Client: The target is a DUF6471 domain-containing protein from Gammaproteobacteria: MPKKDPSISQEIESLLVVSKMEWKETLKNWLPAYIKRAGLDHETLSNQLWEQFNVRQKTTNLRSKFSQGTVDGQLLMQILLLCNQQVNLTEISECYERAKMKVRDSSLRDEIEC

The starting minibinder is: STRKERFKRLFVRFLMMVKEQQGGSLSKSDIALLFSMWVTMFLNGANNPDDADADDEEVKASDFSVQEYQDQF

Modelled complex:
Amino acid sequence: MPKKDPSISQEIESLLVVSKMEWKETLKNWLPAYIKRAGLDHETLSNQLWEQFNVRQKTTNLRSKFSQGTVDGQLLMQILLLCNQQVNLTEISECYERAKMKVRDSSLRDEIEC
Amino acid sequence: STRKERFKRLFVRFLMMVKEQQGGSLSKSDIALLFSMWVTMFLNGANNPDDADADDEEVKASDFSVQEYQDQF
Repeated sequence: MPKKDPSISQEIESLLVVSKMEWKETLKNWLPAYIKRAGLDHETLSNQLWEQFNVRQKTTNLRSKFSQGTVDGQLLMQILLLCNQQVNLTEISECYERAKMKVRDSSLRDEIEC
Repeated sequence: STRKERFKRLFVRFLMMVKEQQGGSLSKSDIALLFSMWVTMFLNGANNPDDADADDEEVKASDFSVQEYQDQF
């Protein structure tokens, strides 16, 4: 049974290079809706991050990170644990597919306008 | 503990939560999707100057193995 494959490692690196903009766009669209469905606003989330994780994130920082899709992986996990809501994997996948199309279309537009 | 070790523990906690939500199983494709998201967002944070825990050693995608989690779950 093969345990490791160099092509898998290369595939992961290629995915990360290609997918960075797609994941930023995905989280920009998905995460705020998820938090809202959990019944949390930015102030409540900021307070709970402090109370539960000793993490200091001001409300204005959270708002900016959600609007830009720049929540880092540790903060993302802490937020998802606080929301305690079912994570819909189909919804995430659909957001990612739309983000892929948006990133591709932006690349094509840039080529044409040059 | 290091940032990589904390990240890996948080990701395992996240996968356990989603596994429970999905009725006790995660497919290999689900794990791959979530792994891609998680590693991408971690690497973004590793280069973020407001990360107080940074050791400043460069963190690469090759430091992570999706197979480790697919084997575990």

Consultant: Every structure and change in binding discussed here is computed, not measured.

Client: What is your verdict on L10Y, in the binder's first helix?

Consultant: Neutral; predicted binding is flat. L10 only grazes target Q74 and M77, while tyrosine rests against both. Binder M41, however, loses its backbone hydrogen bond to target G73, which may offset that. The starting design remains the template, our best so far.

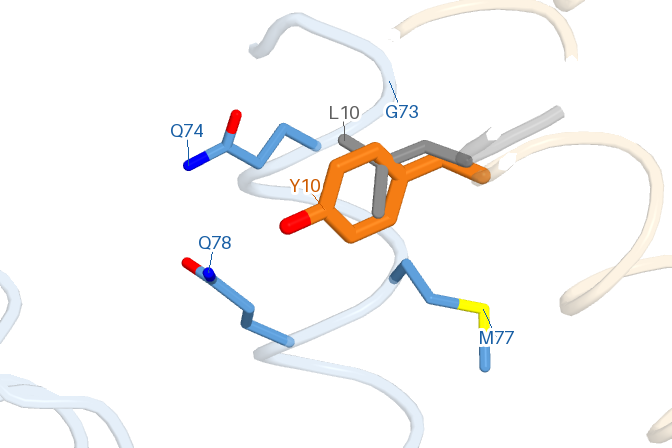
L10Y beside target G73, Q74, M77 and Q78, with the old side chain gray, the new one orange and target residues blue. In every panel, a dashed line is a polar contact in that particular model; a bond that most other predictions lack is treated as absent in the text.

Client: Is M37F, in the second helix, worth pursuing?

Consultant: No, it is predicted to bind worse. M37 lies against target W23 and L76. Phenylalanine keeps those and adds T26 and L27, but binder V18 and Q22 leave target L89. The rigid ring may fit at its neighbours' expense.

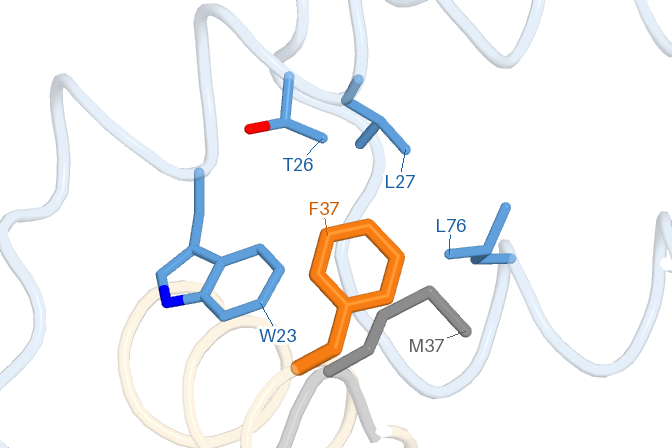
M37F with target W23, T26, L27 and L76.

Client: What would you anticipate from R13G, in the first helix?

Consultant: Essentially no change in predicted binding. Arginine leans on target L81, whereas glycine only brushes M77. That arginine contact seems dispensable, but the template stays.

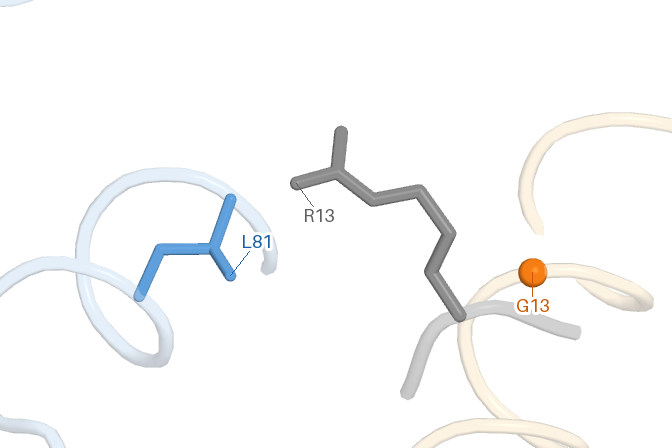
R13G with target L81.

Client: How do you judge M37A?

Consultant: Very unfavourable; predicted binding falls sharply, and no reliable pose emerges. Alanine is presumably too short to fill the space methionine occupies against target W23 and L76.

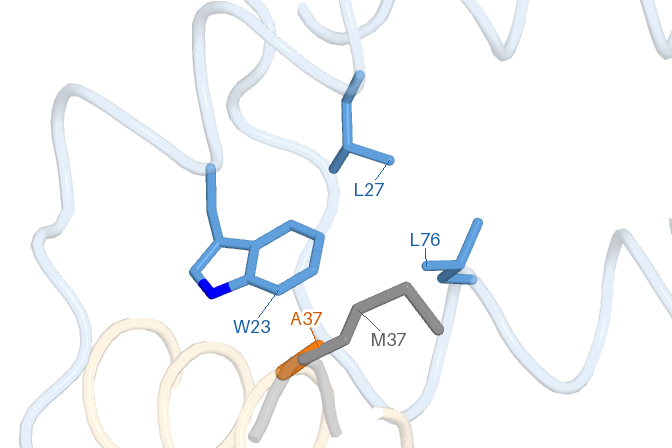
M37A with target W23, L27 and L76.

Client: Does Q67W, in the third helix, merit pursuing?

Consultant: Not for binding, which is modelled as about unchanged. Glutamine has no lasting contact. Tryptophan reaches target I12 and the pose shifts, but this added hydrophobic contact brings no evident benefit.

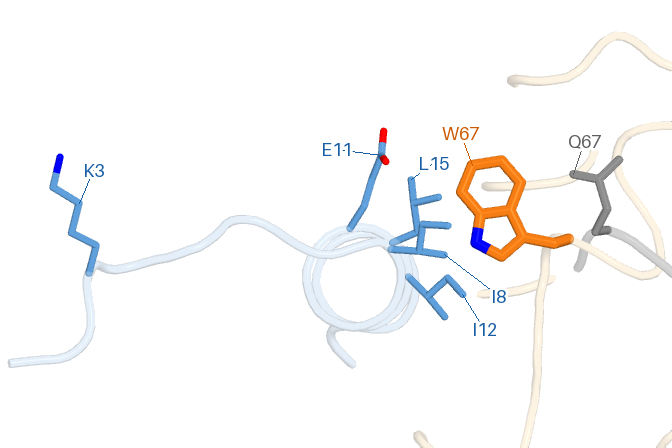
Q67W with target K3, I8, E11, I12 and L15.

Client: What should I expect from V39P, in the second helix?

Consultant: A steep predicted decline. Valine sits against target L16, and with proline there is no dependable pose. Proline lacks the backbone NH that a helix needs, so it probably distorts this contact-rich helix.

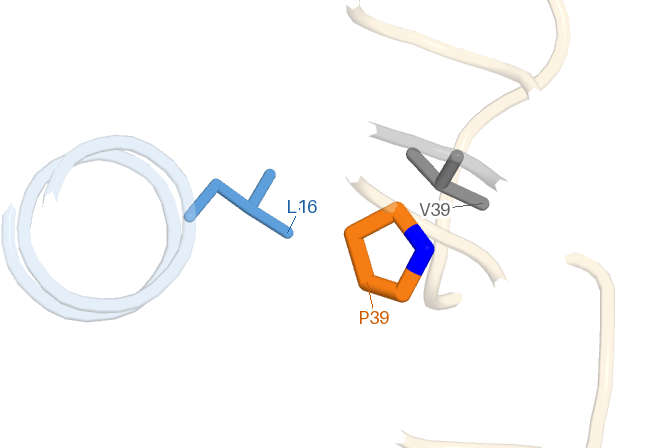
V39P with target L16.

Client: Your verdict on the substitution M16K, in the binder's first helix?

Consultant: Favourable; predicted binding goes up. Neither side chain holds a contact with the target. Elsewhere, binder M17 gains target L80 and M41 gains L76, but both also appear in neutral steps, so the contacts don't explain the gain. Lysine may simply suit an exposed position. M16K joins the template.

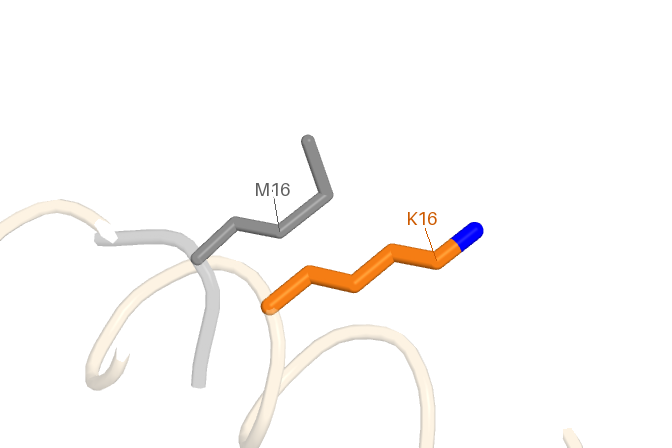
M16K, with no target residue close enough to draw.

Client: Is L33Q, in the second helix, worth taking further?

Consultant: No, it is predicted to bind far worse. Leucine nestles against target W23 and S93, while the glutamine variant finds no convincing pose. A polar amide is probably a poor replacement for hydrocarbon beside that tryptophan.

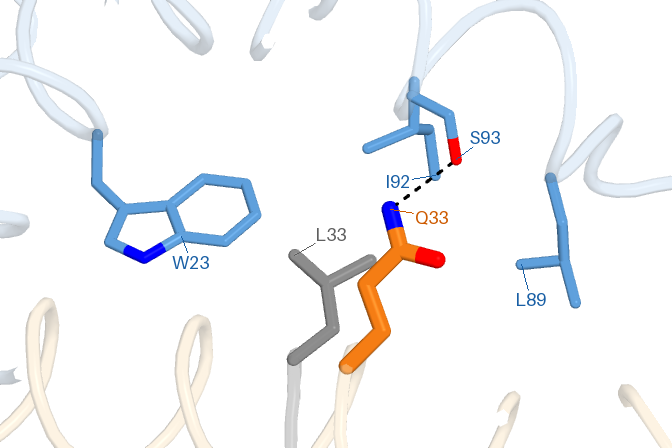
L33Q with target W23, L89, I92 and S93.

Client: What outcome do you foresee for its neighbour, L34D?

Consultant: A decline in predicted binding. Leucine covers target L89, whereas aspartate keeps no stable contact and the binder docks differently. A charge likely cannot stand in for that leucine pairing.

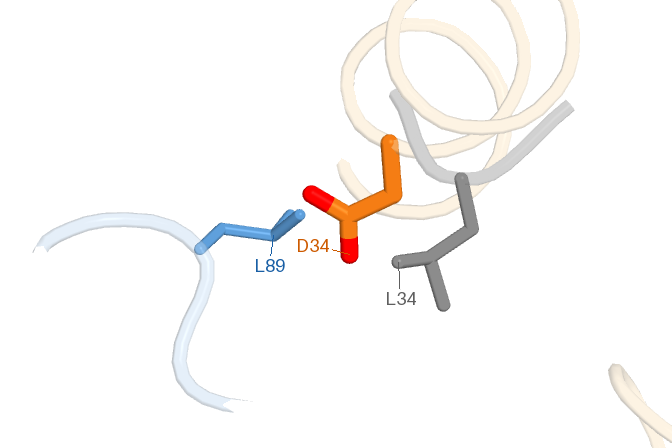
L34D near target L89, with the old binder laid onto the new pose.

Client: How would you rate L10A?

Consultant: Unfavourable; modelled binding goes down. In this template L10 touches target Q74. Alanine loses that, and binder W38 comes off target L76. Since tyrosine is tolerated, the position seems to need some bulk.

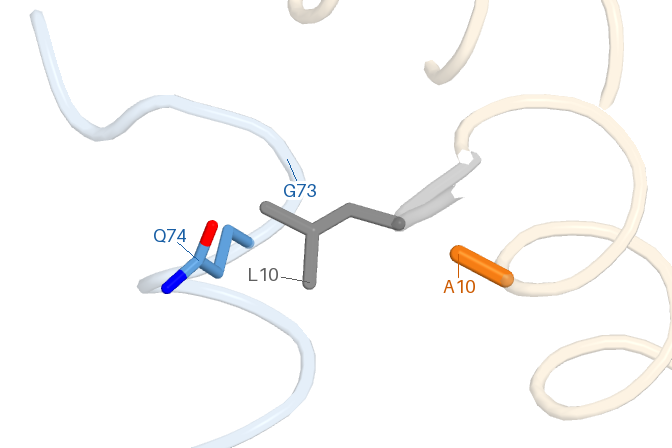
L10A with target G73 and Q74.

Client: Is M37L a substitution to pursue?

Consultant: No, predicted binding is much weaker. Methionine here rests on target W23, and leucine touches L27 and L76 as well. Yet binder S36 loses its packing on W23, V39 leaves target L16, and M17 leaves L80. Leucine's branching may unsettle the surrounding fit.

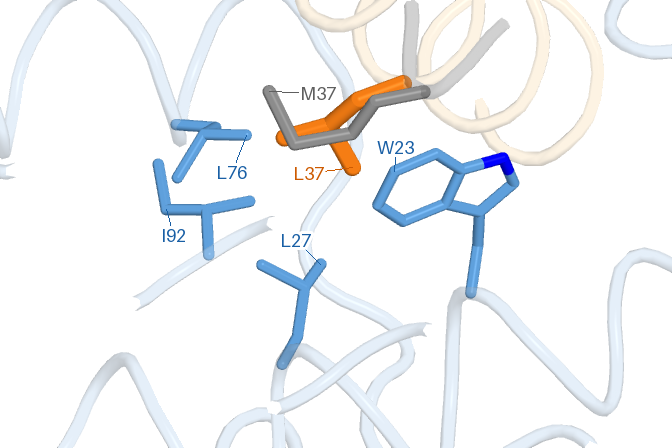
M37L with target W23, L27, L76 and I92.

Client: What would you anticipate from S36G, in the second helix?

Consultant: A predicted decline. Serine hydrogen-bonds to target W23 and fits against it and L16, while glycine scarcely reaches W23. Losing the hydroxyl and loosening the helix could both contribute.

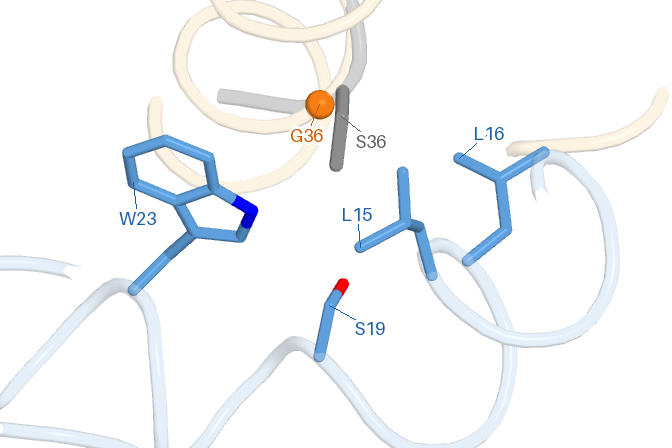
S36G with target L15, L16, S19 and W23.

Client: What verdict would you give M37V?

Consultant: Strongly unfavourable; predicted binding drops steeply. Methionine's contact with target W23 gives way to no trustworthy pose. With phenylalanine, alanine and leucine also faring worse, I infer that this site prefers a long, flexible, unbranched side chain.

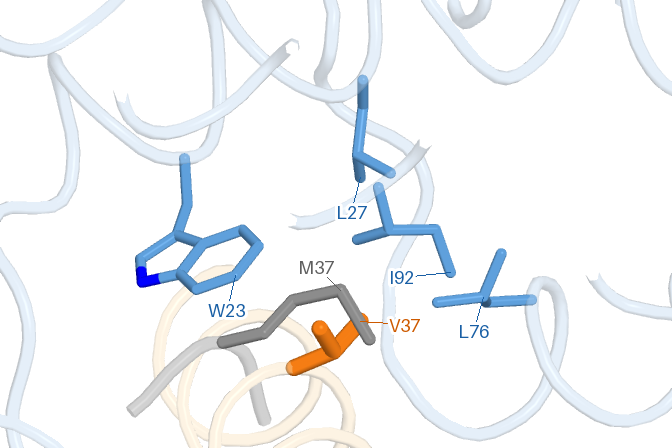
M37V with target W23, L27, L76 and I92.

Client: Is W38G, in the same helix, worth pursuing?

Consultant: Yes, it is predicted to bind better. Tryptophan lies on target G73 and L76, while glycine only skims G73 and M77. Binder F7 now settles on G73 and M77, and L10 on M77, although Q21 and Q22 each lose a hydrogen bond. Removing the large ring plausibly lets the first helix close in. The template now carries M16K and W38G.

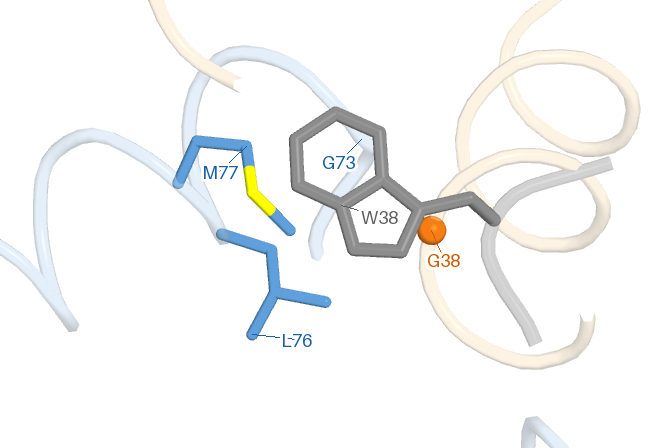
W38G with target G73, L76 and M77.

Client: What do you expect of T40Y, in the second helix?

Consultant: Weaker predicted binding. Threonine meets target K20 and W23, and tyrosine extends to K24 and L27. But binder M37 loses target L76, and M41 loses W23 and L27. The ring appears to crowd out the methionines.

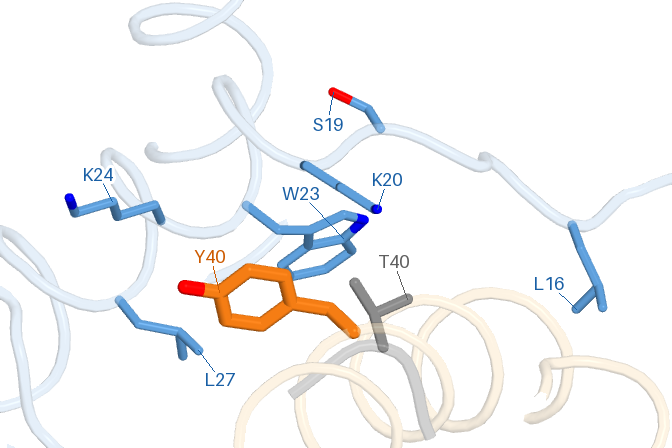
T40Y with target L16, S19, K20, W23, K24 and L27.

Client: How do you assess F35E, also in that helix?

Consultant: Unfavourable; computed binding goes down. Neither residue has a persistent target contact, yet the pose shifts, taking binder N44 off target K20 and V66 off I12. Phenylalanine may support the binder's own fold, though the contacts don't establish that.

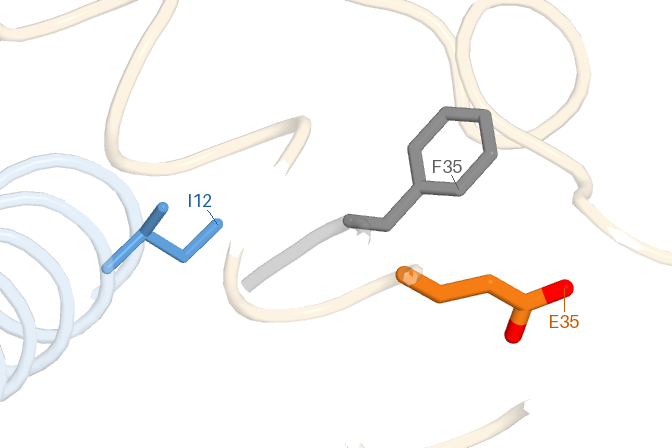
F35E with target I12.

Client: Does F14D, in the first helix, deserve pursuing?

Consultant: No, it is expected to bind far worse. Phenylalanine covers target M77 and L80, and aspartate retains only M77. The pose moves, and binder F7 and L10 both lose M77. Putting a charge on this hydrophobic patch is probably costly.

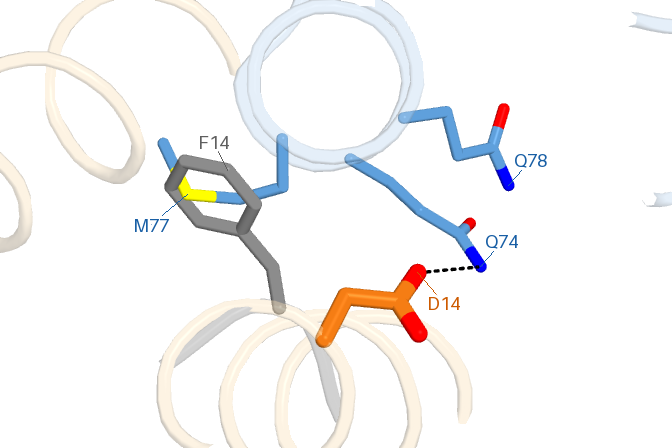
F14D near target Q74, M77 and Q78, with the old binder laid onto the new pose.

Client: What would you anticipate from Q21L, further along that helix?

Consultant: A predicted improvement. Glutamine hydrogen-bonds to the backbone of target Q85 and V87 and touches Q86. Leucine gives up those bonds but lies against Q85 and Q86, and its backbone hydrogen-bonds to Q86. Binder F14 also gains target V87, and S36 bonds to W23. Nonpolar packing seems to serve this target loop well, and Q21L enters the template.

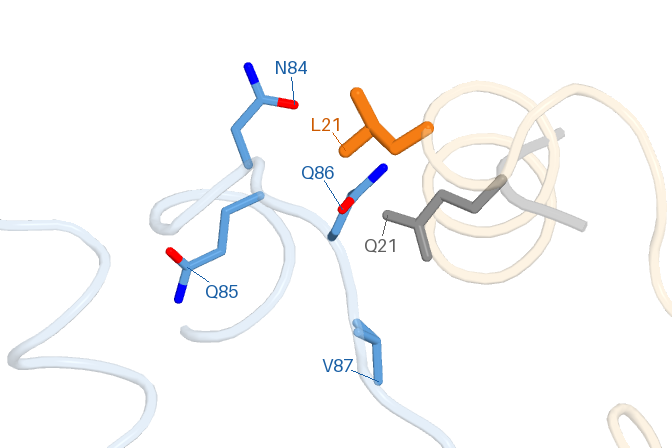
Q21L with target N84, Q85, Q86 and V87.

Client: And your verdict on L43P, in the second helix?

Consultant: Very unfavourable; predicted binding falls a long way. Leucine contacts target L16, while proline holds no contact. The pose shifts, pulling binder F7 off target G73 and M77. As at position 39, proline probably disrupts the helix.

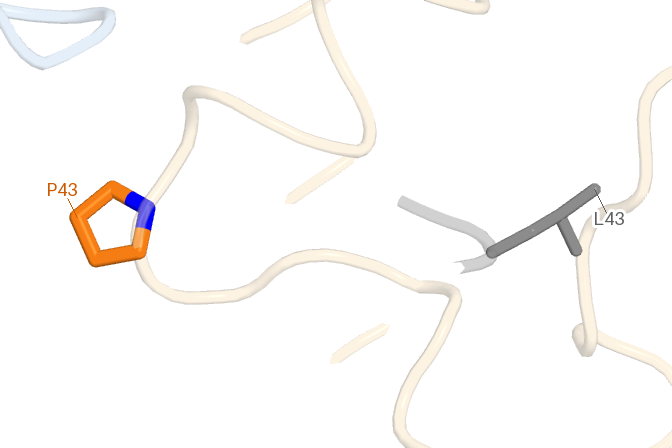
L43P, with the old binder laid onto the new pose and no target residue close enough to draw.

Client: Which design comes out best overall?

Consultant: The one with M16K, W38G and Q21L, predicted to bind far better than the start, with a confidently modelled interface. Its sequence is: STRKERFKRLFVRFLKMVKELQGGSLSKSDIALLFSMGVTMFLNGANNPDDADADDEEVKASDFSVQEYQDQF

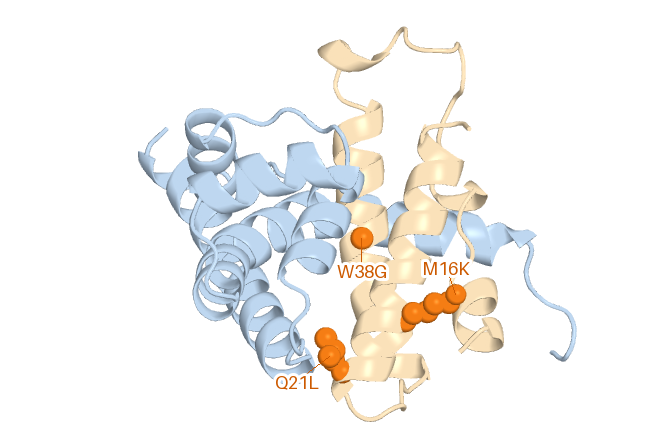
The final complex, with the target pale blue, the binder pale orange and side chains that differ from the start as orange spheres.

Client: So what does this target want from a binder?

Consultant: The predictions favour a largely hydrophobic face built from the first two helices. On the first, binder F14 covers target M77, L80 and V87, with F7 and a reasonably bulky residue at 10 also on M77. Leucine at 21 suits the target loop at Q85 and Q86.

On the second, binder L33, S36, M37, T40 and M41 surround target W23, while L34 covers L89. The models prefer leucine at 33 and 34, serine's hydroxyl at 36, methionine at 37 and a modest side chain at 40. They also favour glycine over tryptophan at 38 and, away from the interface, lysine at 16.

They argue against charge at binder positions 14, 34 and 35, a polar amide at 33, and proline in the second helix. Extra contacts from a larger side chain are no guarantee either: at 37 and 40 they come with losses elsewhere and weaker predicted binding.